# Reading a minibinder's interface with a bacterial methyltransferase

The surface covered by this binder is a patchwork of a loop near the target's N-terminus, the end of one helix, and the C-terminal helix with its leucine-rich tail. The target is a bacterial methylated-DNA--protein-cysteine methyltransferase, a DNA repair protein. The 63-residue minibinder meets it with its second and third helices.

Target sequence: MDKYFLDTPIGYLHLIATEDALVELSYVKHKTRQHPAKPSSGIIDKTVQQLSEYFNGERKEFSLPLAPEGTDFQMEVWKQLQEIPYGSTTTYSKLSQKMENPKAIRAIGRANGQNPIPIIIPCHRVIGANDKLVGYAGGIETKRWLLQHEGALLL

Starting binder: DDEELIKLFGSLSEEIQIAVARMILIIYKHNLKDKDDPEKLKRYAWHIVRNAKKLQEREKAKQ

Structure prediction before any mutation:
């Protein structure tokens, strides 16, 4: 697997990819390596380019092969997240209804928080009742920042 | 030009200025240690301020 640390306006991201797909994107406190000693994979290069464009305000959709690992339920939740447009939000309640599983709001929220590829799989675009920002792997301020960056949240 | 950025920022409502400032401070916090590209911070600030202005104008048009 190829690994890469990326500087972004919201901190350091750690990327893990195979030759064929991006597997993980995580928020890290400190970078431990700047760059691999070899040429990075084509997937890492594409991911870095697309994330750079996203943070510059030039990209609204990602076009990358993704291979997140999880249960069938988790993967269905993450698939549904990818349908939430840039600059838009939905609620956990609306998402549960769209998945025809309205009693599973807690499980959907847990799966949303366990998203192995945040930003690209847009778990930040799911908000709580009354537009409350609840739970996010990178923290609530990161979630707010991403939504404001996308124009989905003014304040 | 910094003067243009400051003028555009000043055209935002006080509530939006505070939100924009918070976003910029988050970027500054994460980039302070490196000090290796102050123009990068300025590019992000321009994006944030321009986006906030666009959203402010969109909200005014709804009223």
């Amino acid at each position: 697997m190829d690994k890469y640390f990326l500087d972004t306006p919201i901190g350091y991201l750690h990327l893990i990819a195979t030759e064929d797909a991006l597997v993980e994107l995580s928020y890290v406190k400190h970078k431990t390596r700047q760059h691999p000693a070899k040429p990075s994979s084509g997937i890492i290069d594409k991911t870095v380019q697309q994330l750079s464009e996203y943070f510059n305000g030039e990209r609204k959709e990602f076009s990358l092969p993704l291979a997140p690992e999880g249960t069938d339920f988790q993967m269905e939740v993450w698939k549904q997240l990818q349908e939430i447009p840039y600059g838009s939000t939905t609620t956990y309640s609306k998402l549960s209804q769209k998945m025809e599983n309205p009693k599973a709001i807690r499980a959907i929220g847990r799966a949303n928080g366990q998203n192995p590829i945040p930003i690209i799989i847009p778990c930040h675009r799911v908000i709580g009742a009354n537009d409350k920002l609840v739970g996010y792997a990178g923290g609530i301020e990161t979630k707010r920042w991403l939504l404001q960056h996308e124009g989905a949240l003014l304040l | 030009d910094d003067e243009e950025l400051i003028k555009l920022f000043g055209s935002l409502s006080e509530e939006i200025q505070i939100a924009v400032a918070r976003m910029i401070l988050i970027i500054y916090k994460h980039n302070l240690k490196d000090k290796d590209d102050p123009e990068k911070l300025k590019r992000y600030a321009w994006h944030i301020v321009r986006n906030a202005k666009k959203l402010q104008e969109r909200e005014k048009a709804k009223q």

All structures and outcomes here are computed predictions, and none has been tested by experiment. Each variant makes one substitution in the parent, the best binder so far, and is compared with it.

## K33R

The binder's K33, in helix 2, only grazes the target's H30. Should we expect arginine to boost binding?

No, expect no real change. R33 hydrogen-bonds to the target's Y12 and rests against it, but these contacts bring no clear gain. The parent keeps lysine.

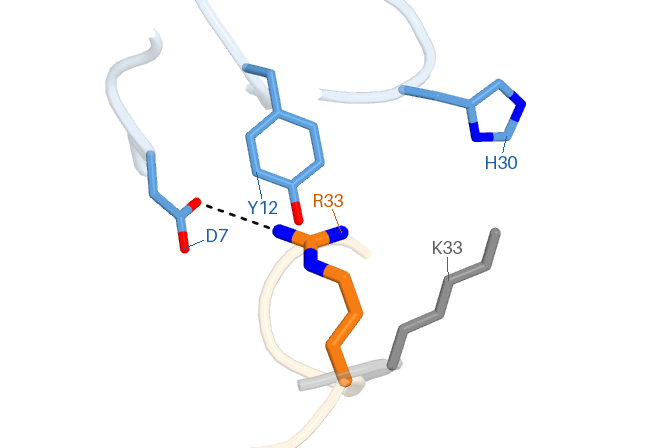
K33R beside target D7, Y12 and H30, with the old side chain in gray, the new one in orange and target residues in blue. In every panel, a dashed line is a polar contact in that particular model; only those that persist from model to model count as bonds in the text.

## A19Q

The binder's A19, in helix 2, lightly brushes the target's Q148, L154 and L155. What is the expected outcome of placing glutamine here?

Diminished binding is predicted. The variant has no reliable pose, so its contacts cannot be read, though a longer side chain may be hard to accommodate. Alanine stays.

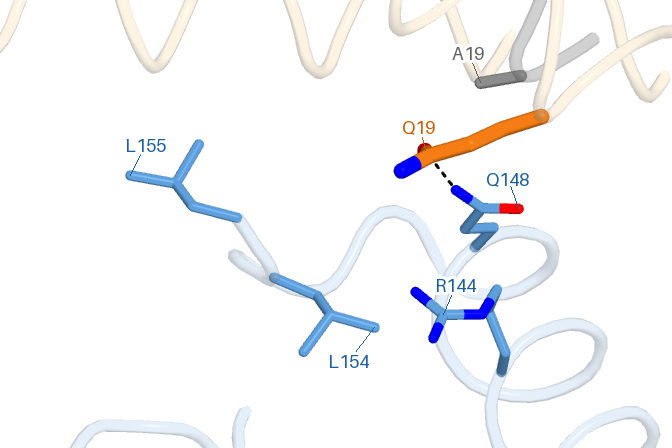
A19Q with target R144, Q148, L154 and L155.

## H30Y

The binder's H30, also in helix 2, lies against the target's I10 and G11. How does predicted affinity respond to tyrosine?

It rises, and H30Y joins the parent. The binder shifts, with Y30 lying along the target's D7, T8 and P9 and hydrogen-bonding to the D7 backbone. Binder K33 gains a salt bridge with D7, binder I26 moves from target W145 to P9, and binder Y44 trades P9 for a hydrogen bond to target H149. Binder M23 loses its backbone hydrogen bond to W145. The larger ring seems to suit this loop, though the gain may belong to the whole rearrangement.

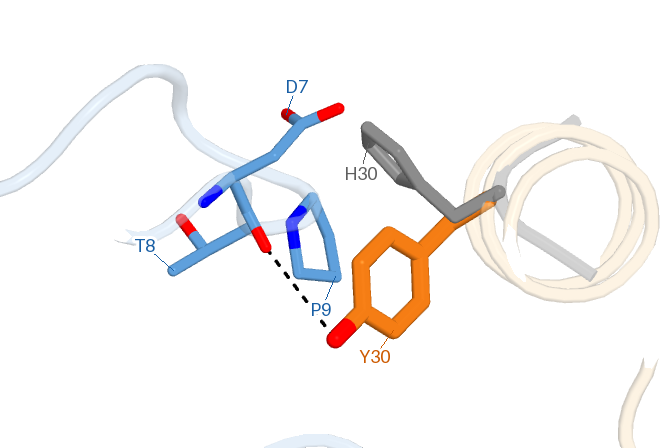
H30Y with target D7, T8 and P9, the old binder overlaid on the new pose.

## A19Q again

In the shifted pose, the binder's A19 still barely reaches the target's Q148, L154 and L155. Should we expect glutamine to boost binding in this setting?

No, expect a decline. Q19 leans on the target's L155, which may be a poor partner for a polar amide. The substitution is dropped.

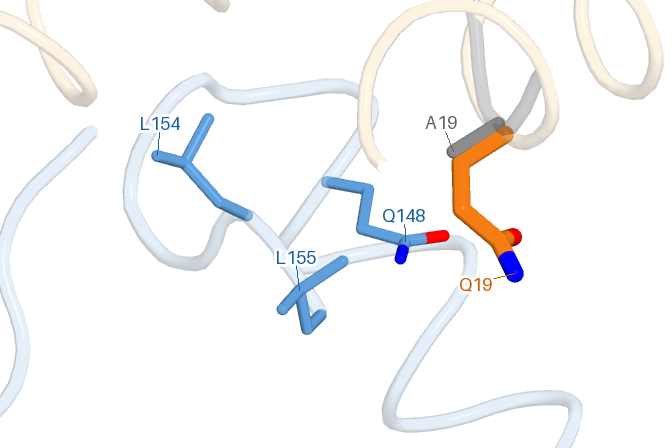
A19Q with target Q148, L154 and L155.

## I27Q

The binder's I27, in helix 2, makes nonpolar contact with the target's P9 and W145. What should we expect from glutamine?

Improved binding is predicted. Q27 hydrogen-bonds to the target's N56 and to the backbone of its F55. A flexible amide can apparently reach polar partners that isoleucine cannot use. I27Q is carried forward.

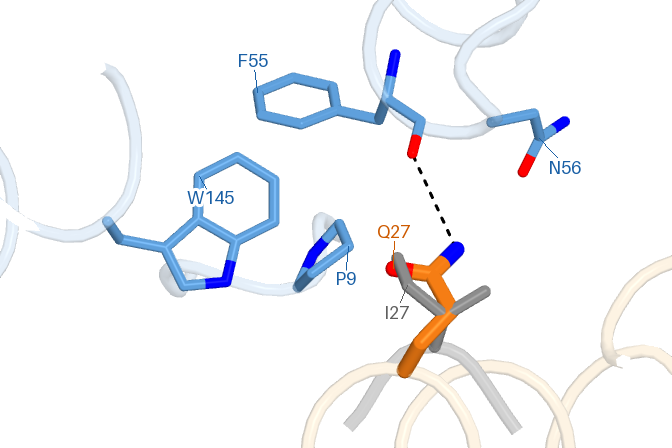
I27Q with target P9, F55, N56 and W145.

## M23L

The binder's M23, in helix 2, nestles against the target's W145, Q148 and H149. What happens to predicted affinity with leucine?

It holds about steady. L23 keeps only the Q148 contact, and a salt bridge from binder R43 to target E58 disappears, so those lost contacts seem dispensable here. The parent retains methionine.

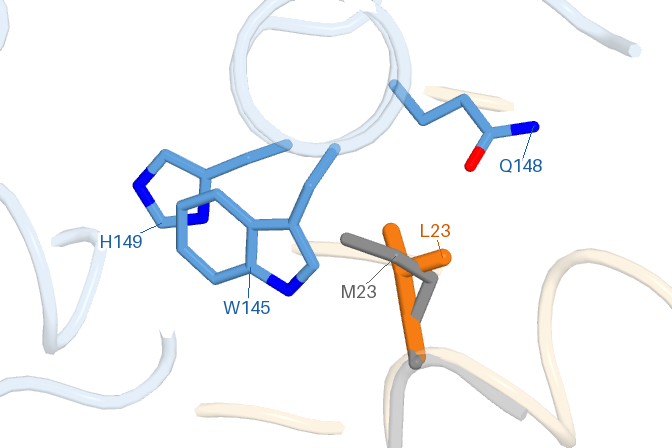
M23L with target W145, Q148 and H149.

## Q27P

The binder's Q27 hydrogen-bonds to the target's F55 backbone and N56. Should we expect a boost in binding from proline?

No, expect a steep decline. P27 merely grazes the target's P9. Binder Y44 gains contact with target W145, but binder Y30, K40 and I48 lose touch with target T8, N56 and H149, respectively. Proline cannot replace the amide's hydrogen bonds and probably distorts helix 2 as well. Glutamine stays.

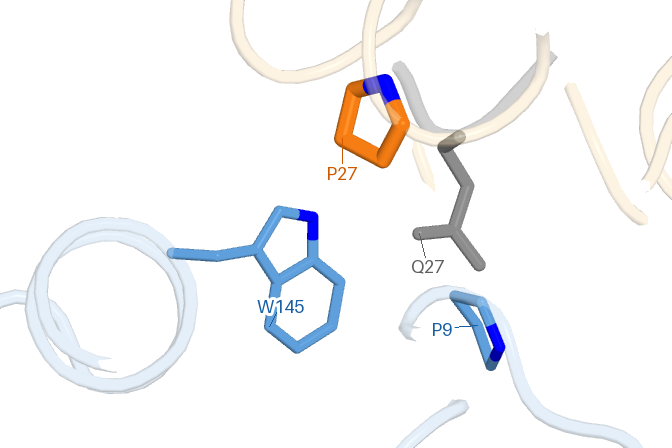
Q27P with target P9 and W145, the old binder overlaid on the new pose.

## N51K

In helix 3, the binder's N51 hydrogen-bonds to the backbone of the target's H149 and sits against its G151. What is the expected outcome with lysine?

The variant is predicted to show weaker binding. K51 reaches the target's Y86, E150 and G151, but loses the hydrogen bond and comes near the target's K60, another positive charge. Either effect could account for the decline. The parent keeps asparagine.

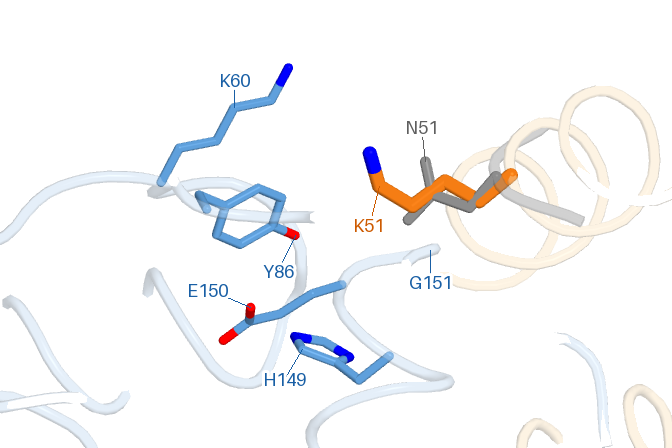
N51K with target K60, Y86, H149, E150 and G151.

## I48W

The binder's I48, in helix 3, rests on the target's H149. How does predicted affinity change with tryptophan?

It falls sharply, and no dependable pose emerges. The bulky indole may crowd the interface or the binder's own helices, but there are no contacts to confirm this. Isoleucine remains.

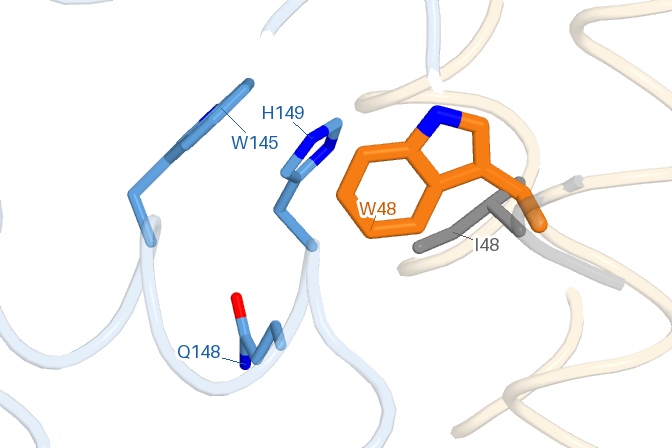
I48W with target W145, Q148 and H149.

## Q27H

The binder's Q27 still forms its hydrogen bonds with the target's F55 backbone and N56. Would we expect histidine to boost binding?

No, a decline is likely. H27 touches N56 without hydrogen-bonding, and binder K40 loses contact with that same target residue. Polarity alone seems insufficient, since the rigid ring lacks glutamine's reach and flexibility. Q27 is kept.

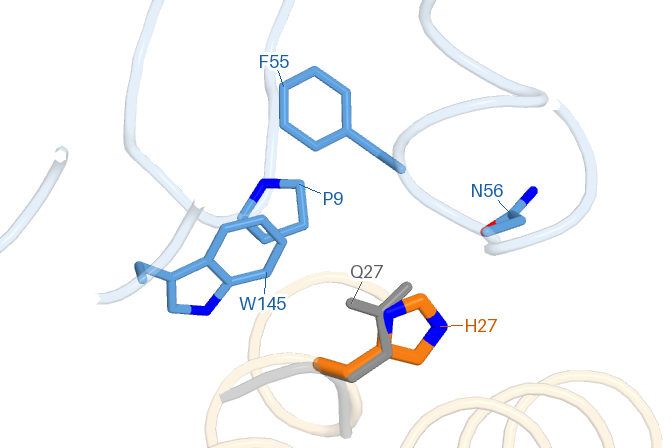
Q27H with target P9, F55, N56 and W145.

## R22H

The binder's R22, in helix 2, hydrogen-bonds to the target's Q148. What outcome should we expect from histidine?

Binding is predicted to stay about the same. H22 has no lasting contact with the target, which suggests that the arginine's hydrogen bond adds little on balance. The parent stays as it is.

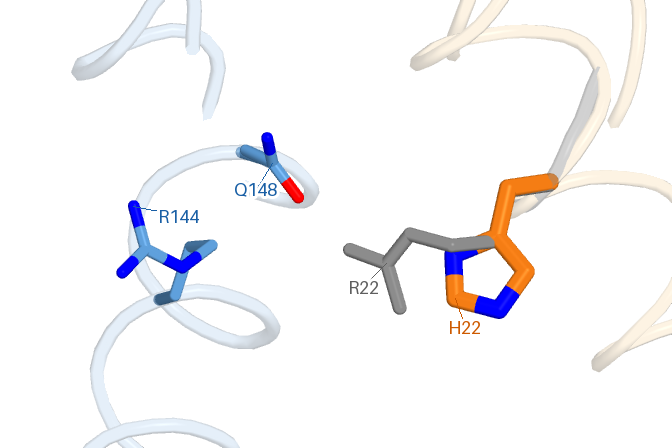
R22H with target R144 and Q148.

## I16V

The binder's I16, early in helix 2, presses against L154 in the target's tail. Where does predicted affinity go with valine, which is one carbon smaller?

It rises substantially, and I16V enters the parent. V16 still touches L154, and now so does the binder's Q56. Meanwhile, binder K40 leaves target N56, and binder R43 loses its salt bridge with target E58. The smaller side chain may let the tail settle better between the helices, but the contacts do not explain so large a gain.

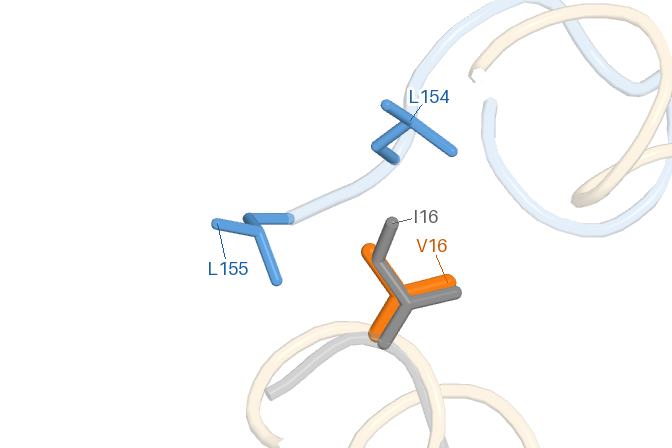
I16V with target L154 and L155.

## A19Q with valine at position 16

The binder's A19, about a helical turn from V16, still skims the target's Q148, L154 and L155. Should we expect glutamine to boost binding here?

No, expect a large decline. Q19 again lies against L155. The salt bridge from binder R43 to target E58 returns, while binder I26 loses a contact it had regained with target W145. Glutamine fares worse on every parent tested, suggesting that this spot beside the tail suits a small, nonpolar residue. Alanine stays.

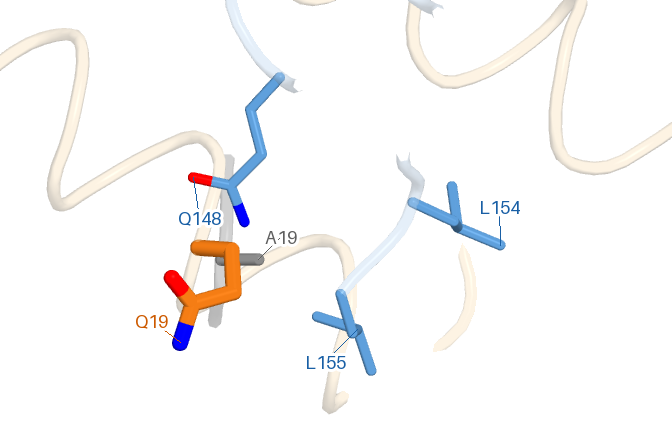
A19Q with target Q148, L154 and L155.

## K33F

The binder's K33 now forms a salt bridge with the target's D7. What is the expected outcome with phenylalanine?

Much diminished binding is predicted. F33 finds no stable partner, and binder I26 slips off target W145. Losing the charge pair is a plausible cause, and it fits the earlier tolerance of arginine, although that was tested in a different pose. Lysine is retained.

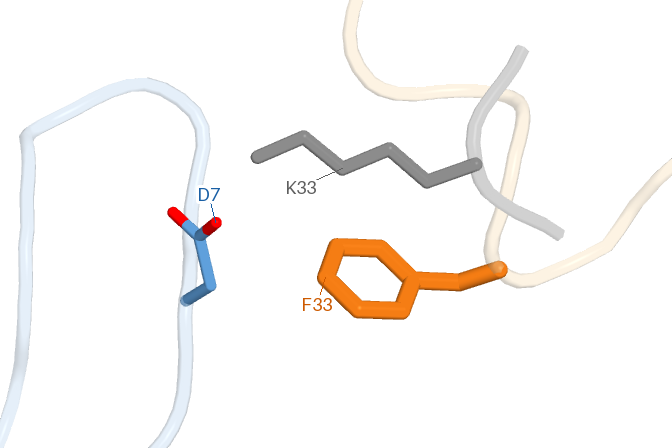
K33F with target D7, the old binder overlaid on the new pose.

## E15R

The binder's E15, in helix 2, lies against the target's L155. How does predicted affinity respond when arginine reverses the charge?

It stays about level. R15 touches L155 too, so the contact probably relies on the side chain's hydrocarbon stem more than its charged tip. The parent keeps glutamate.

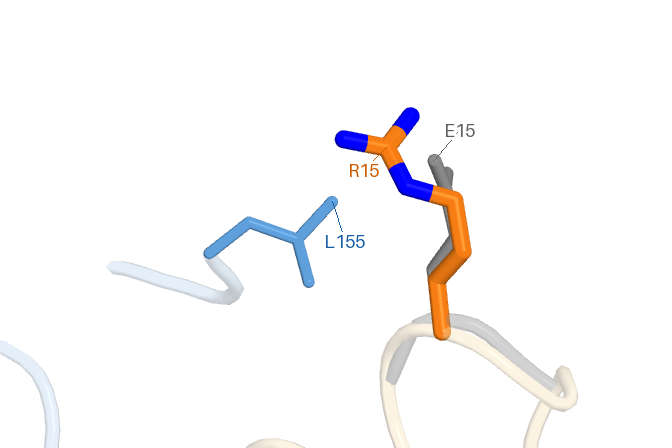
E15R with target L155.

## R58T

The binder's R58, late in helix 3, just brushes the target's G87. Is a boost in binding expected with threonine?

No, expect essentially no change. T58 makes no persistent target contact, though binder K40 regains its contact with target N56. Position 58 appears peripheral, and the substitution is not adopted.

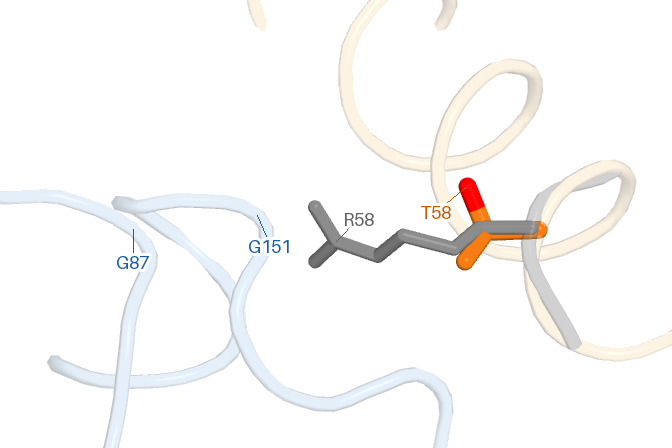
R58T with target G87 and G151.

## What the predictions favor

The best design overall carries H30Y, I27Q and I16V. Its predicted binding is far better than that of the starting binder, and its interface is modelled with confidence.

Final binder: DDEELIKLFGSLSEEVQIAVARMILIQYKYNLKDKDDPEKLKRYAWHIVRNAKKLQEREKAKQ

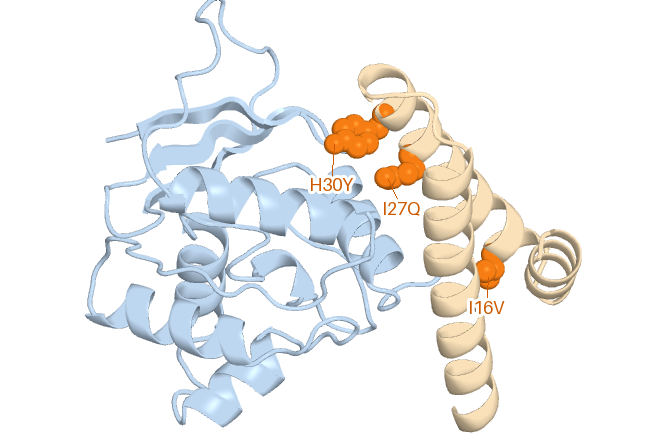
The final complex, with the target in pale blue, the binder in pale orange and the side chains that differ from the start as orange spheres.

Near the target's N-terminus, the predictions favor tyrosine at binder position 30, lying along D7 to P9, and a positive charge at 33 to pair with D7. Binder I26 spans the target's P9 and W145. At binder position 27, glutamine does best of the residues tried, although its hydrogen bonds to target F55 and N56 are not among the final model's steady contacts.

The target's H149 is a hub, met by binder M23, Y44, H47, I48 and N51. Here the predictions favor a medium-sized nonpolar side chain at 23, where leucine also serves, isoleucine at 48, and a short amide at 51 that can bond to the target's backbone. Along the tail, they favor compact nonpolar residues, valine at binder position 16 and alanine at 19, with binder L55 and Q56 also meeting target L154. Binder positions 15, 22 and 58 tolerate the changes tried.

The predictions argue against glutamine at binder position 19, proline or histidine at 27, phenylalanine in place of the charge at 33, the bulk of tryptophan at 48, and lysine at 51, close to the target's own K60.